The target is an exosome protein from Nitrososphaerota.

Target sequence: MPNHLQVTLEIITHATENEKLILQSIHEFFNIQEVEFSKQNLFGHFKNPILLSKVKLVKKNARDFVHKLVENIPKYQIEQLLNDIESHIDGSALFLRIGKQDILRKSITLQEKDVIRIKISTLVYRKNDVAKTYVNLLSPPASN

Starting minibinder sequence: DEEDEEDEDFERALNFIQKNLSLFLETKNKKEFIEKLRKYAKEKGLDSITEKEDFEFLYEIFMQ

The two are predicted to dock like this:
Amino acid sequence: MPNHLQVTLEIITHATENEKLILQSIHEFFNIQEVEFSKQNLFGHFKNPILLSKVKLVKKNARDFVHKLVENIPKYQIEQLLNDIESHIDGSALFLRIGKQDILRKSITLQEKDVIRIKISTLVYRKNDVAKTYVNLLSPPASN
Amino acid sequence: DEEDEEDEDFERALNFIQKNLSLFLETKNKKEFIEKLRKYAKEKGLDSITEKEDFEFLYEIFMQ
């Protein structure tokens, strides 16, 4: 199993969005409390207000999150992800994006826009082992 | 330890962009934005955020 598994969720919320509803949906789905998120108020292009919310999960919490994530992403998207895993890897970390609107409807769907960013990282000593490590992490465990 | 260092480097990059937002707004595209950020990160030794995805996310925060 991966050593030092960590998961970071990062959410950009614009002024027109309801941040509390998004975090409530994350809590209901992943059992992550709103108080666990650090929040920063920023200004972006055109001086629009932006809220950046971030939480880091380690150990059992990280494993539970990944299990819940893989269990609920549509099978065809998991298959596409596993077939193209290297395009989601930067350095030694795996990056996934799930839809903010989808989670409000209790659905987990890989999306490219209007997303929650998910960074999954673990200790991998060899670069050649990075892709394999994440394929194993996202696949069902072999029967033991 | 490493996690604290990574968060600290990200925060320094975030604050740098916010304090110099007008300079980043002058960039013509994402590539120029990331290049400017990469140069700052290299200059300040922000080694834990040199990955492409972190620079791209910083662009998304401020420019999207």

Every structure here is predicted, and every verdict on binding is computed from those structures rather than measured.

## Trial 1: Glu3 and Leu14

The starting binder, the first reference, receives p.Glu3Arg + p.Leu14Ser in helix 1. Glu3 hydrogen-bonds to target Gln6 and forms a salt bridge with target Lys56, while Leu14 rests on target Leu42. The pair is predicted to be harmless but no improvement, so the reference stays. Arg3 finds no steady partner, but binder Ser14 and Asn15 form hydrogen bonds to target Gln40, which may offset the losses.

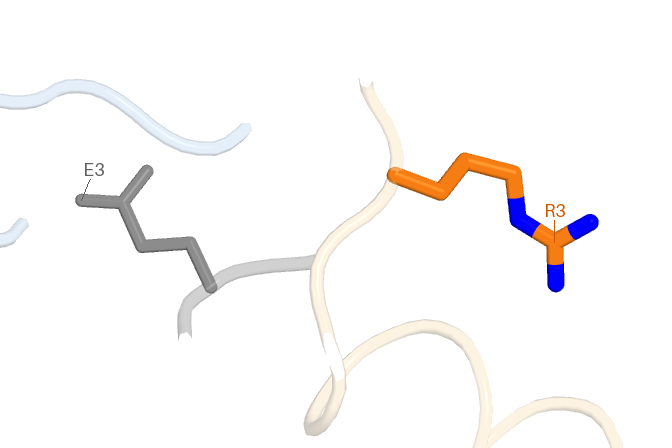
The p.Glu3Arg site, with the old binder laid onto the new pose, shows the old side chain in gray and the new in orange; target residues, blue in close-ups, are too distant to appear. In every panel, a dashed line is a polar contact in that particular model; a bond that most other predictions lack is treated as absent in the text.

## Trial 2: Ser22 and Glu51

In p.Ser22Asp + p.Glu51Leu, the helix 1 serine has no steady contact, and the loop glutamate only grazes target Asp90. The design is predicted to bind better and becomes the reference. Leu51 lies against target Asp90 and Phe95, Asp22 brushes target Lys47, and binder Glu53 gains a salt bridge to target Arg117. Replacing an acid near another acid with a hydrocarbon that reaches an aromatic ring is the likelier benefit, though neither substitution is tested alone.

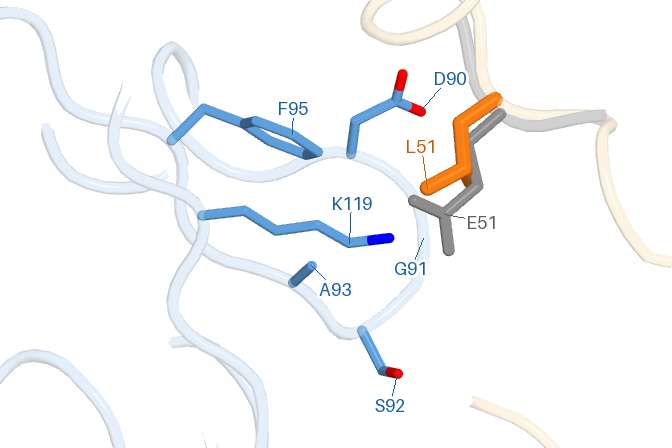
The p.Glu51Leu site is shown with target Asp90, Gly91 and Phe95.

## Trial 3: Asp4 and Phe57

Next comes p.Asp4Gln + p.Phe57His. Asp4 has no steady partner, whereas Phe57 in helix 3 nestles among target Glu10, Ile12, Leu52 and Arg117. The predicted effect is negative, and the pair is dropped. Gln4 remains unengaged. His57 hydrogen-bonds to Glu10 and still meets Arg117, but loses Ile12 and Leu52. The polar bond probably cannot repay the loss of nonpolar burial.

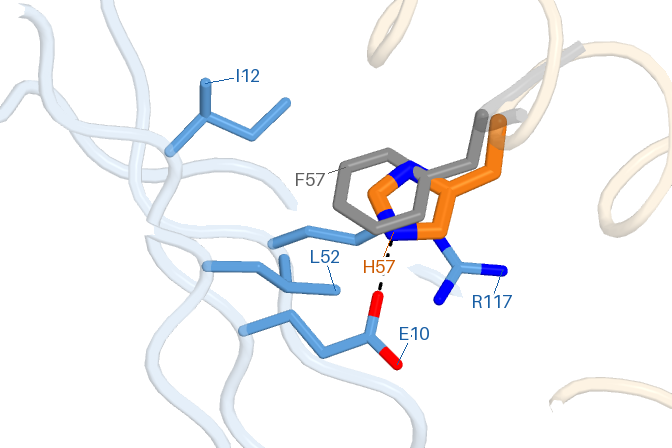
Target Glu10, Ile12, Leu52 and Arg117 surround p.Phe57His.

## Trial 4: Ile61 and Phe62

The substitutions p.Ile61Thr + p.Phe62Tyr alter the end of helix 3. Ile61 covers target Ile12 and Leu52; Phe62 touches target Leu42 and shares a backbone hydrogen bond with target His45. The pair is expected to reduce affinity greatly and is discarded. Thr61 keeps only Ile12, Tyr62 trades its contacts for target Gly44, and binder Phe57 loses Leu52. Both substitutions bring hydroxyl groups to a hydrophobic surface, plausibly loosening the fit.

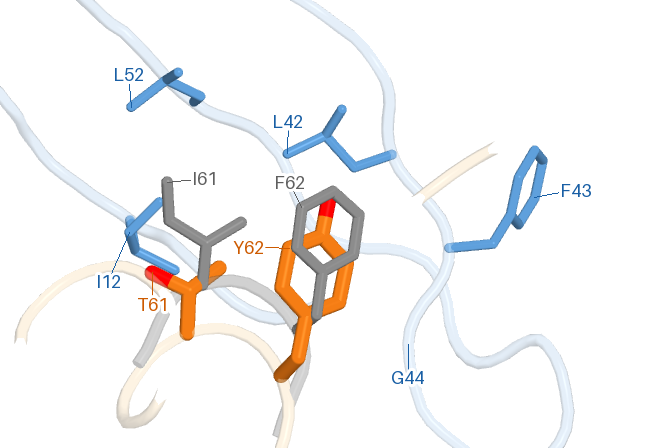
Both p.Ile61Thr and p.Phe62Tyr appear with target Ile12, Leu42, Gly44 and Leu52.

## Trial 5: Ile17 and Lys52

With p.Ile17Val + p.Lys52Gln, the binder changes a helix 1 residue without steady target contact and a helix 3 residue whose backbone hydrogen-bonds to target Asp90. This is predicted to be helpful, and the design becomes the reference. Val17 stays off the target, Gln52 keeps the backbone bond, and binder Gln18 no longer leans on target Leu42. These contacts do not explain the gain.

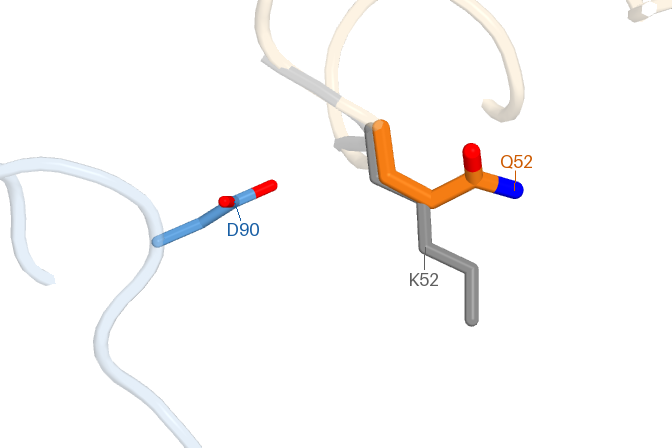
The p.Lys52Gln site is drawn beside target Asp90.

## Trial 6: Asp7 and Leu51

The pair p.Asp7Lys + p.Leu51Asn replaces a helix 1 acid paired with target Lys56 and the loop leucine lying against target Asp90 and Phe95. The design is predicted to bind worse and is set aside. Lys7 has no steady partner, and binder Glu53 loses its salt bridge to target Arg117. Asn51 keeps both neighbors and hydrogen-bonds to the Asp90 backbone. Either the charge reversal or the greater polarity beside Phe95 could be responsible.

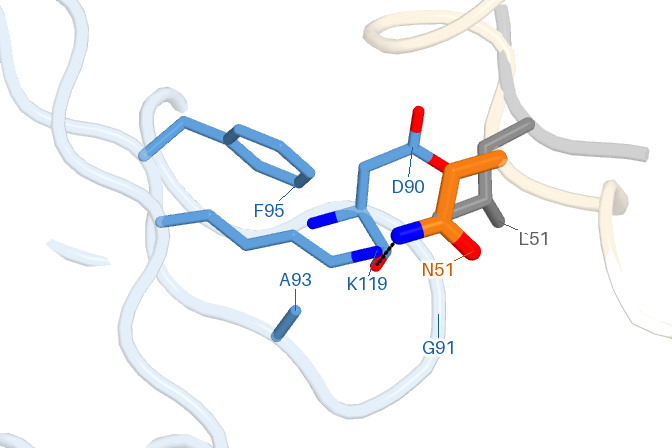
Target Asp90, Gly91 and Phe95 border p.Leu51Asn.

## Trial 7: Lys28 and Leu51

Two loop residues change in p.Lys28Glu + p.Leu51Ser: Lys28, without steady target contact, and Leu51, against target Asp90 and Phe95. The pair is expected to reduce affinity, so the reference stands. Glu28 is also unengaged, while Ser51 hydrogen-bonds to Asp90 but loses Phe95. Together with the glutamate and asparagine results, this suggests that nonpolar bulk suits position 51 better than hydrogen bonding does.

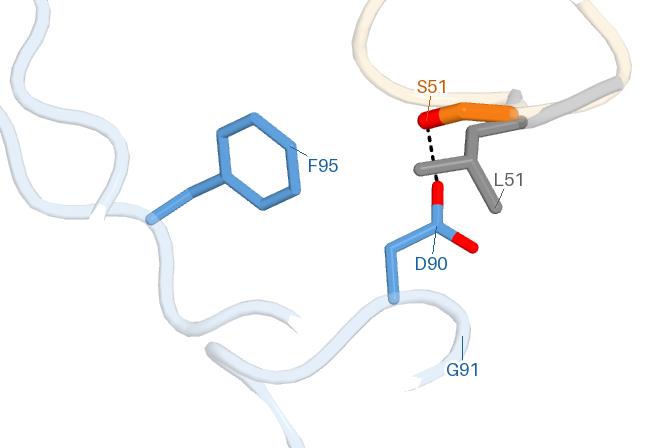
The p.Leu51Ser site appears with target Asp90, Gly91 and Phe95.

## Trial 8: Gln18 and Ile61

In p.Gln18Asn + p.Ile61Tyr, the helix 1 glutamine hydrogen-bonds to the backbone of target Phe43, and the isoleucine covers target Ile12 and Leu52. The predicted effect is strongly negative, and neither substitution is kept. The binder cannot be placed reliably, so its new contacts are unknown. Asparagine may be too short to reach the backbone, and tyrosine too large for a site where the smaller, polar threonine also accompanied a predicted loss.

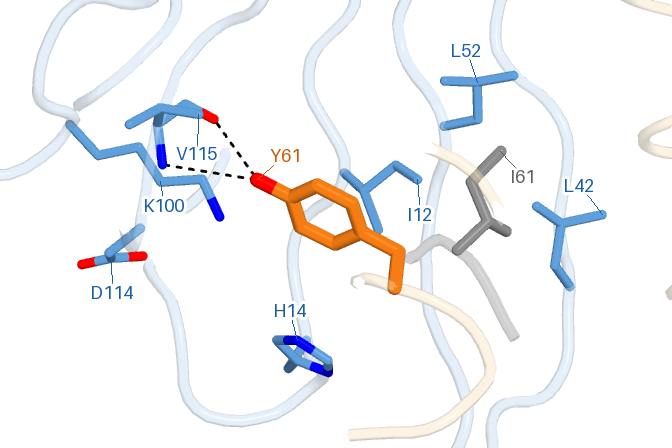
The p.Ile61Tyr site is drawn with target Ile12, Leu42, Leu52 and Val115.

## Trial 9: Glu53 and Asp54

Adjacent helix 3 acids change in p.Glu53Asp + p.Asp54Thr. Glu53 lies against target Asp90 and Phe95, makes backbone hydrogen bonds with Asp90 and Arg117, and forms salt bridges with target Arg97 and Arg117. Asp54 also pairs with Arg117. The combination is predicted to be harmful and is dropped. Asp53 keeps the salt bridges but loses the backbone bond to Arg117, which Thr54 meets only through a hydrogen bond. Shorter reach and less negative charge probably suit this basic patch poorly.

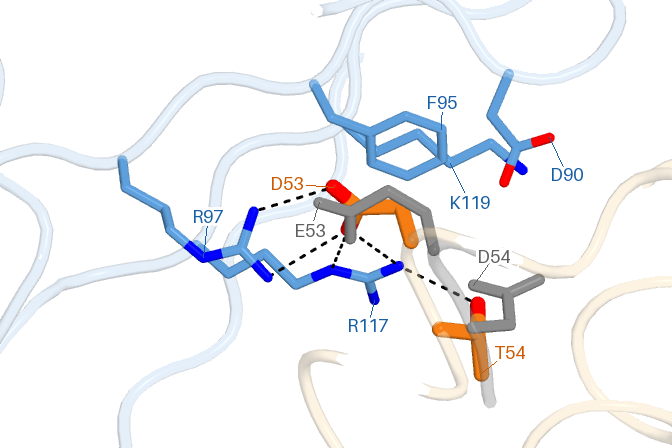
Target Asp90, Phe95, Arg97, Arg117 and Lys119 accompany p.Glu53Asp + p.Asp54Thr.

## Trial 10: Glu11 and Leu21

Helix 1 receives p.Glu11Ser + p.Leu21Ser. Glu11 hydrogen-bonds to target Gln40, and Leu21 rests on target Gly44. The predicted effect is neutral, and the reference is retained. Ser11 has no steady partner and Ser21 merely skims target Lys47. Other contacts shift, with binder Gln18 reaching target Leu42 as binder Phe62 moves from it to target His45. Both original side chains appear dispensable, perhaps because others compensate.

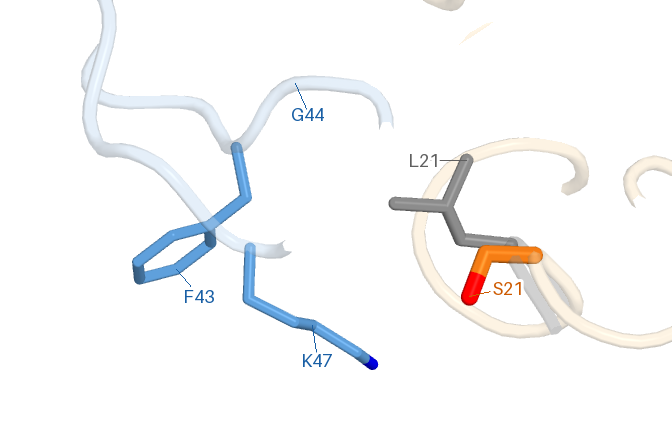
The p.Leu21Ser site is shown with target Phe43, Gly44 and Lys47.

## Trial 11: Glu53 and Phe57

The pair p.Glu53Tyr + p.Phe57Asn replaces the acid bridging target Arg97 and Arg117 and the ring among target Glu10, Ile12, Leu52 and Arg117. The design is predicted to bind far worse and is discarded. Tyr53 touches target His88, Asp90 and Phe95 and hydrogen-bonds to the target Ser87 backbone, but cannot form salt bridges. Asn57 hydrogen-bonds to Glu10 and Arg117 while abandoning Ile12 and Leu52. The new bonds seem poor compensation for losing both charge pairing and hydrophobic cover.

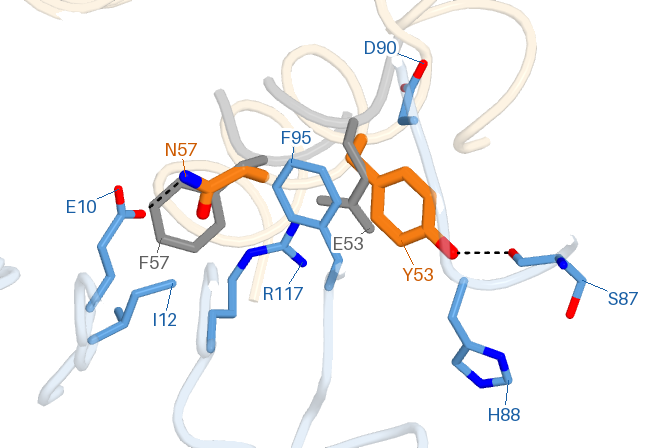
Target Glu10, Ile12, Ser87, Asp90, Phe95 and Arg117 frame p.Glu53Tyr + p.Phe57Asn.

## Trial 12: Asp54 and Phe57

In p.Asp54Glu + p.Phe57Leu, the outgoing aspartate pairs with target Arg117, and the outgoing ring touches target Glu10, Ile12, Leu52 and Arg117. The predicted effect is negative, leaving the reference unchanged. Glu54 pairs with target Lys119 instead, and Leu57 keeps the ring's neighbors except Leu52. Hydrophobicity alone may be insufficient at position 57, where the longer, flat ring seems to span the site better.

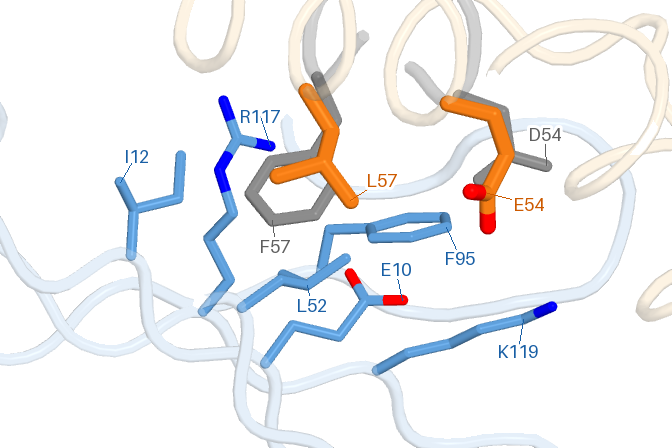
Both p.Asp54Glu and p.Phe57Leu appear with target Glu10, Ile12, Leu52, Arg117 and Lys119.

## Trial 13: Lys36 and Asp54

The substitutions p.Lys36Leu + p.Asp54Glu change a helix 2 lysine without steady target contact and the aspartate paired with target Arg117. They are expected to enhance affinity, and the design becomes the reference. Leu36 stays off the target, while the longer Glu54 reaches both Arg117 and target Lys119, apparently outweighing its closeness to the like-charged target Glu10. Leu36 may contribute indirectly, but the result points to p.Phe57Leu as the likelier liability in trial 12.

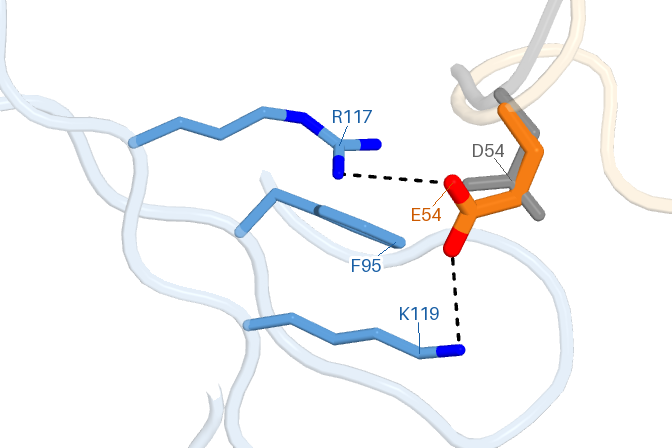
The p.Asp54Glu site is drawn with target Phe95, Arg117 and Lys119.

## Trial 14: Glu3 and Gln18

Helix 1 now receives p.Glu3Thr + p.Gln18Phe. Glu3 touches target Gln6 and pairs with target Lys56; Gln18 lies along target Leu42 and Phe43 and hydrogen-bonds to the Phe43 backbone. The pair is predicted to be harmful and is dropped. Thr3 hydrogen-bonds to Gln6, and binder Asp4 takes over Lys56. Phe18 keeps both neighbors but cannot make the hydrogen bond, and binder Leu14 loses Leu42. Since trial 1 tolerates losing Glu3, position 18 is the likelier cause.

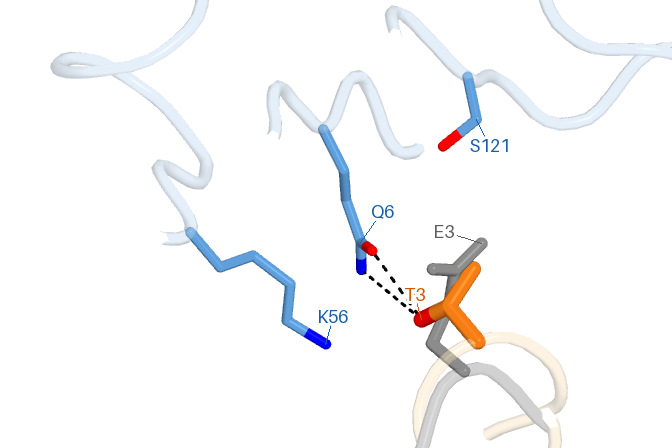
Target Gln6, Lys56 and Ser121 are shown around p.Glu3Thr.

## Trial 15: Leu25 and Phe62

The pair p.Leu25Phe + p.Phe62Leu exchanges side chains between Leu25 in helix 1, against target His45, and Phe62, against target Leu42. It is expected to reduce affinity sharply and is not kept. Each new residue retains its partner, and Leu62 adds a backbone hydrogen bond with His45, yet binder Phe57 and Ile61 both lose target Leu52. The exchange may unseat helix 3, although the contacts only partly explain so large an effect.

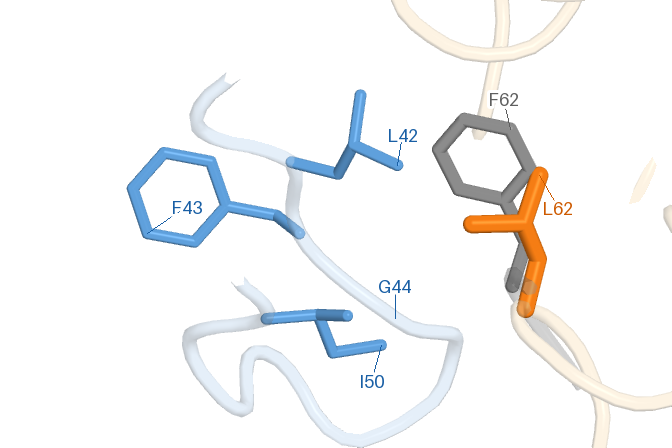
The p.Phe62Leu site appears with target Leu42, Phe43, Gly44 and Ile50.

## Trial 16: Phe57 and Glu60

In p.Phe57Ile + p.Glu60Gly, the ring lies among target Glu10, Ile12, Leu52 and Arg117, while the glutamate touches Ile12 and pairs with target Arg97. The design is predicted to bind far worse and is discarded. No trustworthy binding geometry emerges. Isoleucine probably cannot fill the ring's place, and glycine both removes the charge and may destabilize helix 3.

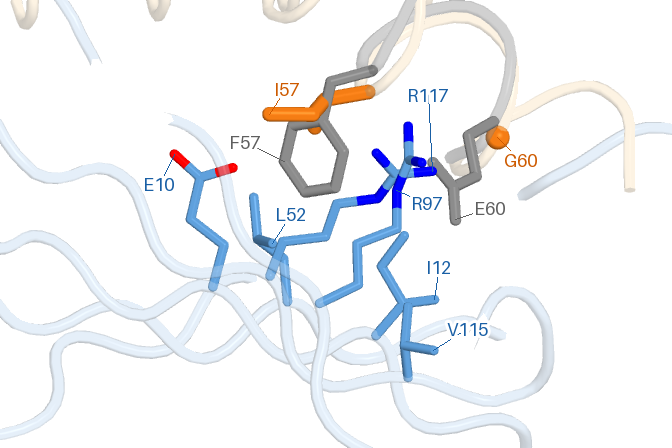
Target Glu10, Ile12, Leu52, Arg97 and Arg117 are drawn with p.Phe57Ile + p.Glu60Gly.

## What the target favors

The best design comes from trial 13 and carries p.Ile17Val + p.Ser22Asp + p.Lys36Leu + p.Glu51Leu + p.Lys52Gln + p.Asp54Glu. Its interface is confidently modelled, and it is predicted to bind far better than the starting binder.

Final sequence: DEEDEEDEDFERALNFVQKNLDLFLETKNKKEFIELLRKYAKEKGLDSITLQEEFEFLYEIFMQ

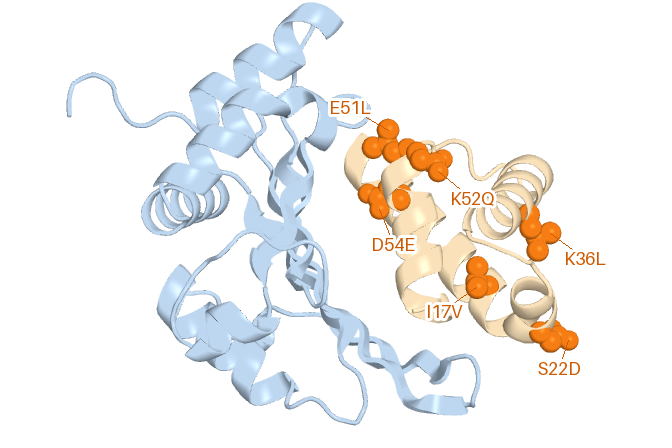
The final complex shows the target in pale blue, the binder in pale orange and the side chains differing from the start as orange spheres.

Because substitutions come in pairs, individual preferences remain inferences. The predictions favor a closely fitted hydrophobic center: binder Phe57 and Ile61 over target Ile12 and Leu52, with binder Phe62 against target Leu42. Beside it, they favor glutamates at binder positions 53, 54 and 60, facing target Arg97, Arg117 and Lys119, and leucine at position 51 against target Phe95.

In binder helix 1, they favor Gln18, which reaches the backbone of target Phe43, and possibly an acid at position 7 near target Lys56. Binder positions 3, 11, 14 and 21 appear more tolerant. The predictions disfavor resizing the central hydrophobic side chains, trading nonpolar contact there or at position 51 for hydrogen bonds, and removing the acids that face the target's basic patch.